The site on this RNA-binding protein from Candidatus Altarchaeales posed a problem in two chemistries. An exposed β-strand edge offered backbone amides and carbonyls that needed well-aligned hydrogen-bond partners, while the valines and isoleucines beside it called for nonpolar cover. A nanobody (VHH) had to supply both at once.

Target sequence: MCESEIYIIHKGTEVMEKFMDEVVFVNVDNDKITFGKMFGEEKDLTGYKIVAIDLLNHRILTEKI

Starting nanobody: QVQLVESGGGLVQAGGSLRLSCAASGSIFADNWMGWYRQAPGKQRELVAAISDSGIIIYADSVKGRFTISRDNAKNTVYLQMNSLKPGDTAVYYCNLEIILSHARINYWGQGTQVTVSS

Predicted starting complex, target first:
Amino acid sequence: MCESEIYIIHKGTEVMEKFMDEVVFVNVDNDKITFGKMFGEEKDLTGYKIVAIDLLNHRILTEKI
Amino acid sequence: QVQLVESGGGLVQAGGSLRLSCAASGSIFADNWMGWYRQAPGKQRELVAAISDSGIIIYADSVKGRFTISRDNAKNTVYLQMNSLKPGDTAVYYCNLEIILSHARINYWGQGTQVTVSS
């Protein structure tokens, strides 16, 4: 798979929530992260940061600032 | 967590020069490009220049021969030397770091620095 899954890590619980899949583009602009699929669909998270990139499982993990 | 810090913008007369700097804080572990984009009021953000971690350089046609991009990989810092400035170069200049992974491209953006070229 040449695409990423995006997860939100909830502080204090270790629970991972899948936010988006099939992501190929990520734009980080201060506290706003925009995620995009190859064809058109975009979502964003405001007040979040990327905390880990899991190269083996093609995951990008985010957490509220 | 990667953050980009830009500096060096300002007001300058046509024909003058400015040097922009942008430092990336945090760790960069993958193939990447650093560069500069600009956006004038009412226009789309456009590439100005980019340089890869291996030293491959790309310039927009409108700045070739006038602008020079360079980077210091030890400091994770990119520079843009802008000579022979024209009023048409007036824009907000944004630093960009593009990290290239097998499963995504991640783009980090700075807050932007204003460059104003007066007649």

Numbering is sequential along each chain rather than by an antibody scheme. All structures and binding outcomes here were computer predictions, not measurements.

At the start, binder residues Arg105, Asn107 and Trp109 paired their backbones with the target's Val24, Val26 and Val28. Around that CDR3-led strand, binder Leu101, Ile106 and Tyr108 covered nonpolar target side chains, and His103 lay near the target's N-terminus. Every mutation below was in the nanobody and was made on the working design, the best one up to that point.

Leu101His replaced a leucine that rested against the target's Ile53. It was predicted to impair binding severely, and no reliable complex emerged. A polar imidazole was probably a poor partner for that hydrocarbon surface.

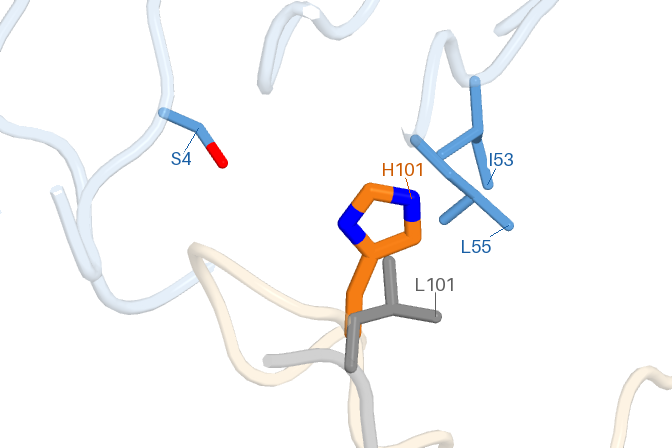
Leu101His overlaid on the earlier pose near target Ile53 and Leu55, with the old side chain gray, the new one orange and target residues blue. The close-ups each come from a single predicted structure, whose polar contacts are dashed; the discussion ignores those that don't recur across predictions.

Leu101Pro with Arg105Lys changed both the Ile53 contact and a residue paired with the target's Val24 and Val26. The variant ranked far worse and had no dependable pose. Proline may have distorted the loop, though the lysine could not be excluded.

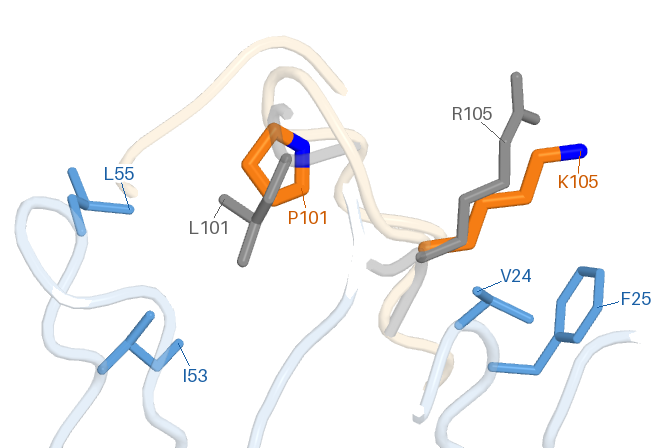
Leu101Pro and Arg105Lys overlaid on the earlier pose, with target Val24, Phe25, Ile53 and Leu55.

Ala104Leu enlarged a side chain that only grazed the target's Ser4, Val23, Val24 and Ile60. This was computed to be favorable and became the working design. Leucine pressed against all of those and Phe25, apparently filling space that a methyl group left empty. The gain came despite binder His103 losing its Glu3 contact and its backbone pairing with Ser4, and Leu101 trading Ile53 for Leu55.

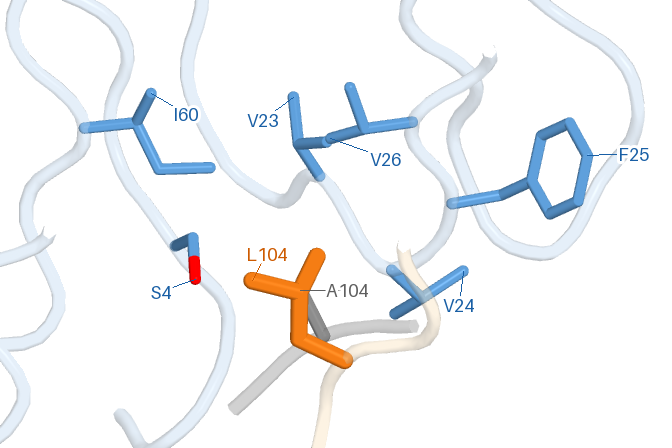
Ala104Leu among target Ser4, Val23, Val24, Phe25 and Ile60.

Leu101Asp, Arg105Gly and Tyr108Ser together altered the contact with target Leu55, a strand-pairing residue and the cover over target Val28. The predicted loss was large, with no credible placement on the target. Charge beside a leucine, a floppier strand and a missing ring were all plausible causes.

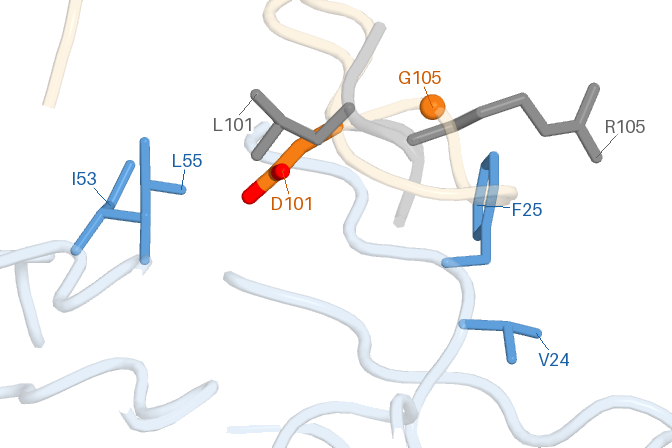
Leu101Asp and Arg105Gly overlaid on the earlier pose, with target Val24, Phe25, Ile53 and Leu55.

Arg105Ile, on its own, changed a residue that held the target's Val24 and Val26 through its backbone. Predicted binding was essentially unchanged, so arginine stayed. Isoleucine made the same hydrogen bonds, suggesting that the positive charge was dispensable.

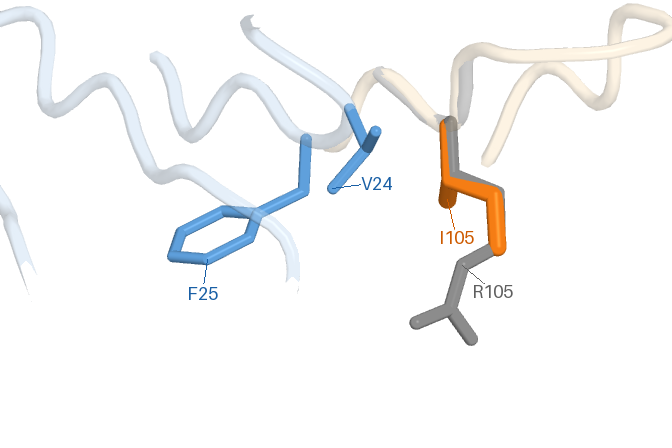
Arg105Ile beside target Val24 and Phe25.

Leu104Arg, Asn107Arg and Tyr108Ala changed the leucine nestled by target Val24 and Ile60, the residue paired with Val26 and Val28, and the ring over Val28. The combination was predicted to destabilize the complex greatly and gave no trustworthy pose. Burying a guanidinium group would be costly, although the three effects were not separated.

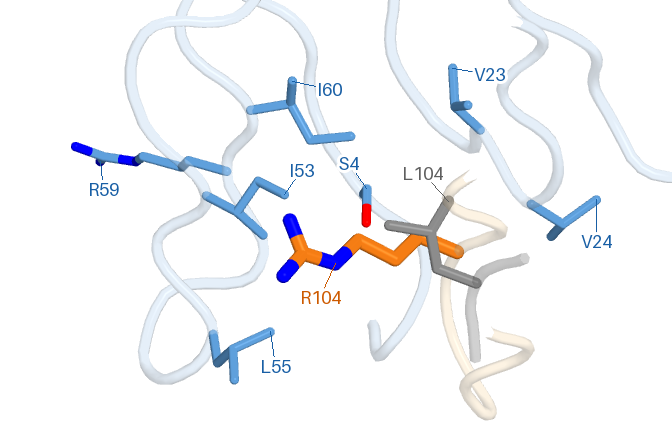
Leu104Arg overlaid on the earlier pose among target Ser4, Val23, Val24 and Ile60.

Arg105Leu and Tyr108Phe involved the residue paired with target Val24 and Val26 and the ring against Val28. The variant ranked about level and was not adopted. Both interactions persisted, so the tyrosine hydroxyl seemed to add little.

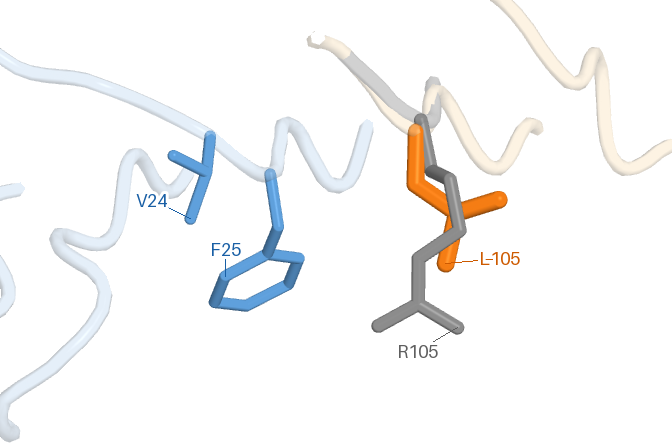
Arg105Leu next to target Val24 and Phe25.

Arg105Ser put a small polar residue at that same backbone link to Val24 and Val26. A steep predicted loss followed, and the complex no longer settled into a clear pose. The earlier contacts did not explain this, but a longer or branched side chain may have helped keep the strand extended or shield its hydrogen bonds.

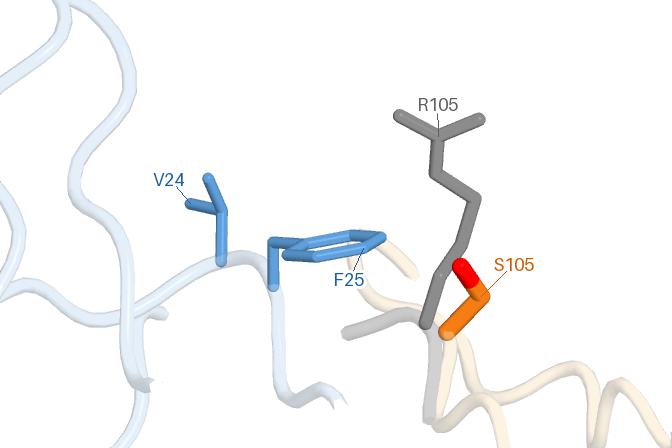
Arg105Ser overlaid on the earlier pose by target Val24 and Phe25.

Arg105Ile returned at the strand-pairing position alongside Ile106Trp, which replaced a side chain touching target Val26. The pair was computed to be strongly unfavorable, with no convincing binding mode. Since Arg105Ile alone had been neutral, suspicion fell on the indole, which was probably too large for the space.

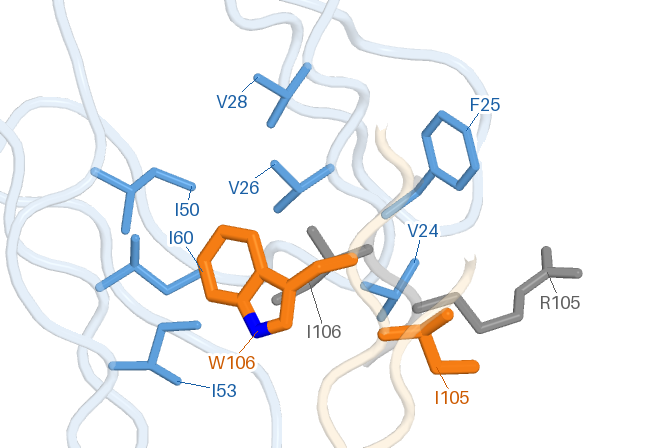
Arg105Ile and Ile106Trp overlaid on the earlier pose, with target Val24, Val26, Val28, Ile50 and Ile53.

Arg105Trp placed an indole on the residue bonded to target Val24 and Val26. It ranked worse. The backbone hydrogen bonds survived, so the contacts offered no explanation, though the bulk evidently gained no new partner.

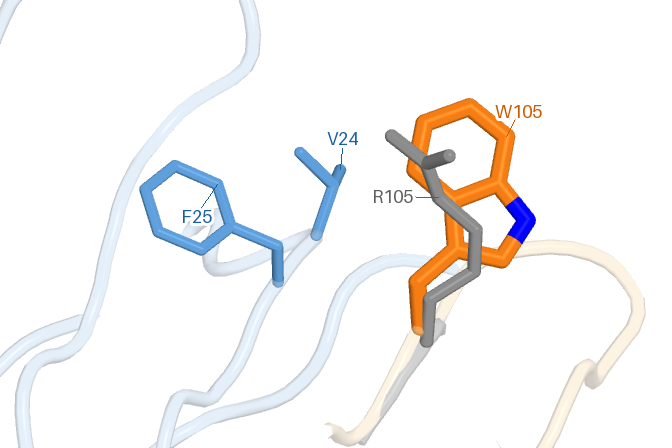
Arg105Trp alongside target Val24 and Phe25.

Leu104Tyr, Ile106Ala and Tyr108Ser changed the side chains facing the target's Val24 and Ile60, its Val26 and its Val28, respectively. They were predicted to impair binding badly, leaving the pose unresolved. Crowding at 104 or lost nonpolar cover at the other two could have been responsible.

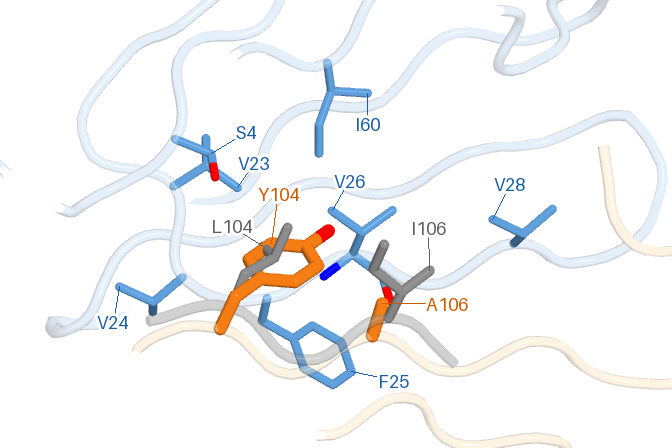
Leu104Tyr and Ile106Ala overlaid on the earlier pose, with target Val24, Val26, Val28 and Ile60.

Leu104Tyr was also combined with Arg105Tyr, changing the leucine by target Val24 and Ile60 and its strand-pairing neighbor. This ranked far worse, and the nanobody's placement was uncertain. Adjacent phenol rings may have been more than this stretch could accommodate.

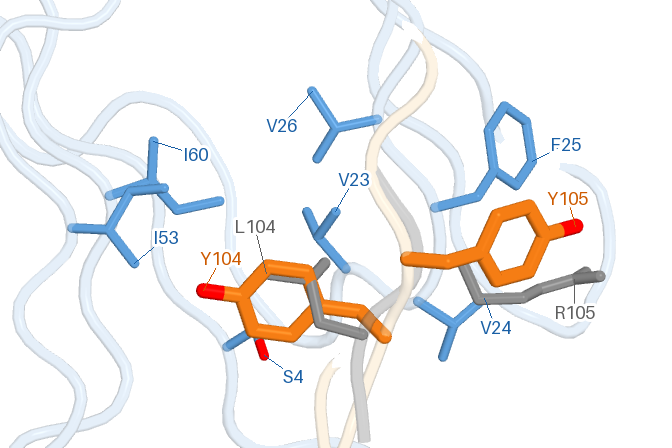
Leu104Tyr and Arg105Tyr with target Val23, Val24, Phe25 and Ile60.

Phe29Met changed a CDR1 residue that brushed target Ile53 and Leu55, while Leu101Ile changed the side chain against Leu55. The result was a predicted loss. Met29 made no lasting target contact, yet Ile101 touched both Ile53 and Leu55, and binder Ile106 regained Ile53. Added contacts thus did not guarantee a gain, and the phenyl ring may have been supporting the loops.

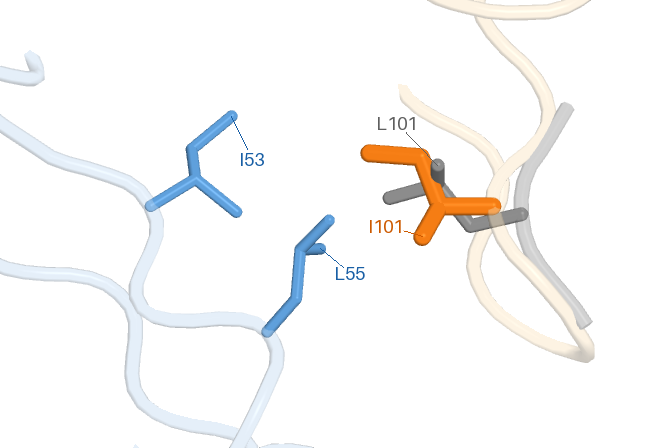
Leu101Ile near target Ile53 and Leu55.

His103Tyr, Ile106Leu and Tyr108Arg replaced residues touching the target's Cys2, Val26 and Val28, respectively. Together they were predicted to destabilize the complex heavily, and no well-defined pose remained. Arginine beside a valine and the loss of β-branching at 106 were both candidates, as was the larger ring at 103.

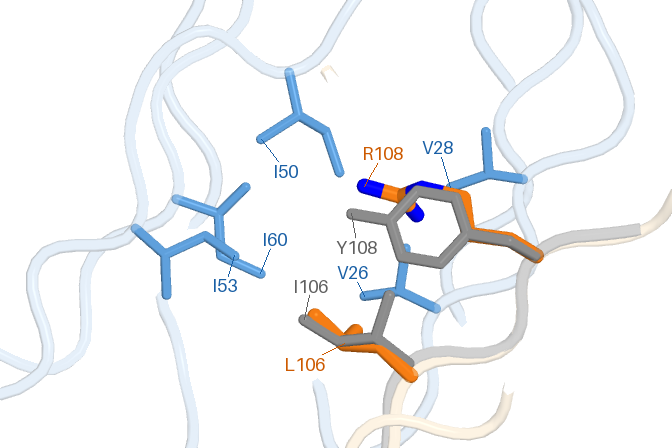
Ile106Leu and Tyr108Arg overlaid on the earlier pose, with target Val26, Val28, Ile50 and Ile53.

Leu101Phe with Arg105Ile changed the Leu55 contact and the residue paired with target Val24 and Val26. This was predicted to improve binding, and both were carried forward. Phe101 lay against Leu55, Ile105 kept the pairing, and binder Gln111 gained a hydrogen bond to target Asn30, while Leu104 lost Ser4 and Phe25. Given that Arg105Ile alone had been neutral, the broader nonpolar face of Phe101 was the likelier contributor, perhaps in concert with Ile105.

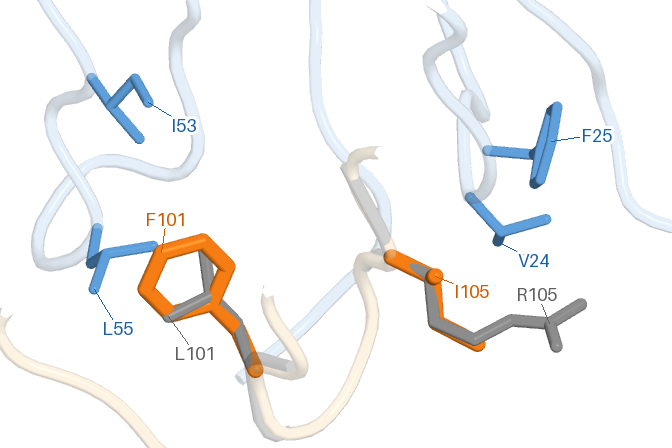
Leu101Phe and Arg105Ile with target Val24, Phe25, Ile53 and Leu55.

Leu104Phe and Ile105Leu altered the side chain against target Val24 and Ile60 and the strand-pairing residue next to it. The variant was computed to be highly unfavorable, even though the old contacts held, Phe104 reached Leu55 and Leu105 touched Phe25. Leucine at 105 had been tolerated earlier, so strain from the ring at 104 was a reasonable guess that the contacts could not confirm.

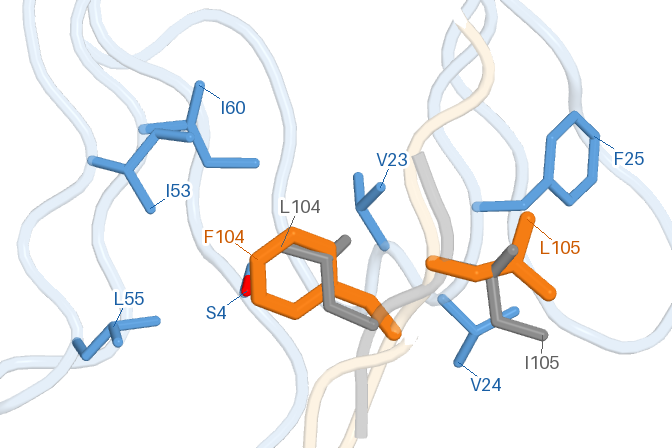
Leu104Phe and Ile105Leu with target Val24, Phe25, Leu55 and Ile60.

Ile105Arg restored the original residue opposite target Val24 and Val26, while Ile106Tyr replaced the side chain touching Val26. The pair ranked far worse and could not be placed reliably. Arginine had served before, so the likelier trouble was another aromatic ring at 106.

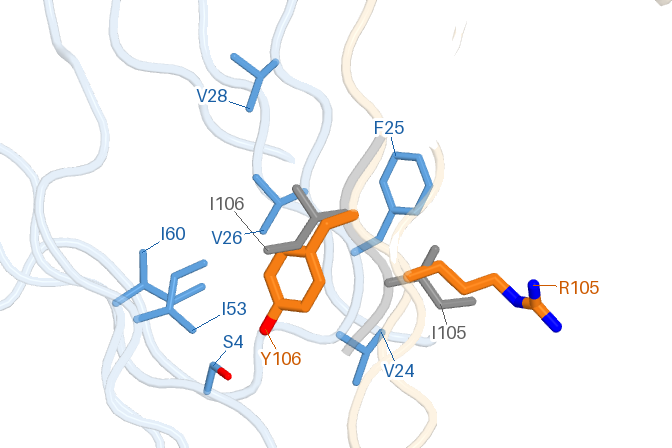
Ile105Arg and Ile106Tyr overlaid on the earlier pose, with target Val24, Phe25, Val26 and Ile53.

Ser102Gly removed a CDR3 side chain that had no persistent target contact. It was predicted to impair binding. Glycine made no such contact either, so any cost was presumably indirect, perhaps through a more flexible loop.

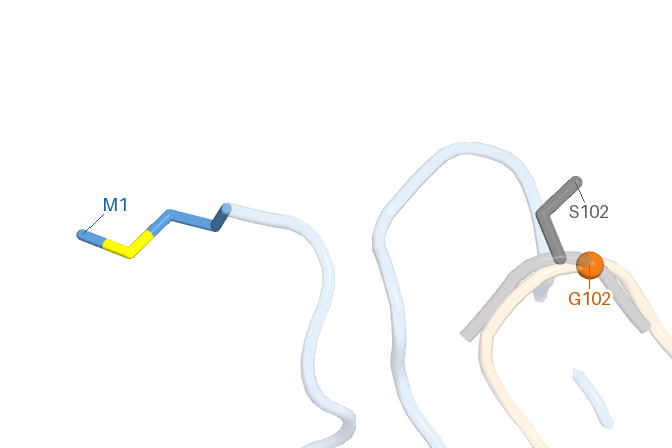
Ser102Gly near target Met1.

Ala30Gly and Trp33Tyr in CDR1 came with Ile99Leu in CDR3, all at positions without sustained target contact. The trio brought a predicted gain and was kept. The new residues also stayed off the target, so they may have adjusted how the loops supported one another, and none could be credited alone.

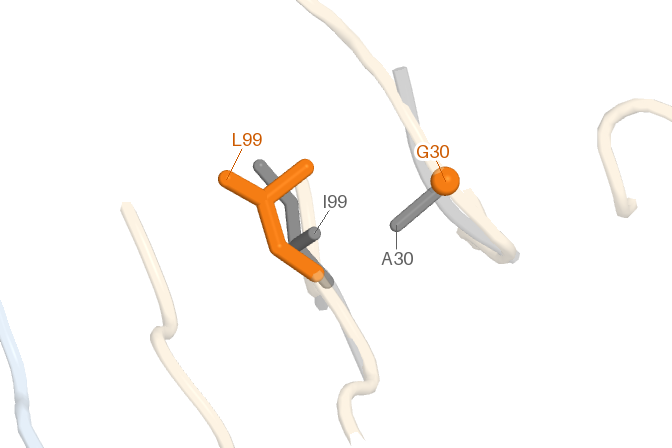
Ala30Gly and Ile99Leu, with no target residue close enough to be drawn.

That variant was the best overall, carrying Ala30Gly, Trp33Tyr, Ile99Leu, Leu101Phe, Ala104Leu and Arg105Ile. It ranked far better than the starting nanobody, although its predicted interface was only moderately confident.

Final nanobody: QVQLVESGGGLVQAGGSLRLSCAASGSIFGDNYMGWYRQAPGKQRELVAAISDSGIIIYADSVKGRFTISRDNAKNTVYLQMNSLKPGDTAVYYCNLELIFSHLIINYWGQGTQVTVSS

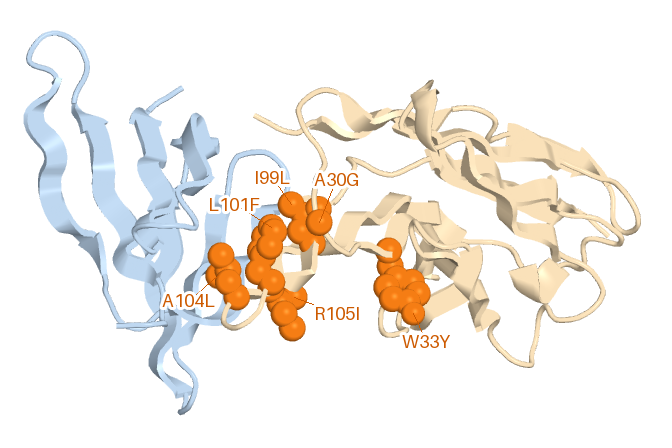
The final complex, with the target pale blue, the binder pale orange and side chains that differ from the start as orange spheres.

For this target, the predictions favored a binder strand whose backbone at 105, 107 and 109 paired with target Val24, Val26 and Val28, flanked by well-sized nonpolar side chains. That meant phenylalanine at 101 against Leu55, leucine at 104 against Val24 and Ile60, isoleucine at 106 against Val26 and Ile53, and tyrosine or phenylalanine at 108 over Val28. Position 105 accepted isoleucine, leucine or arginine, but not serine or tryptophan. At the edges, binder His103 met target Cys2, Trp109 met Asn27 and Asp29, and Gln1 met Lys49 and Ile50.

The predictions disfavored polar residues at 101 and glycine at 102. Aromatics at 104 or 106 and small or charged residues at 108 also looked best avoided, though that evidence came from combined mutations. Overall, they favored side chains that fitted snugly around an intact strand pairing over those that merely touched more of the target.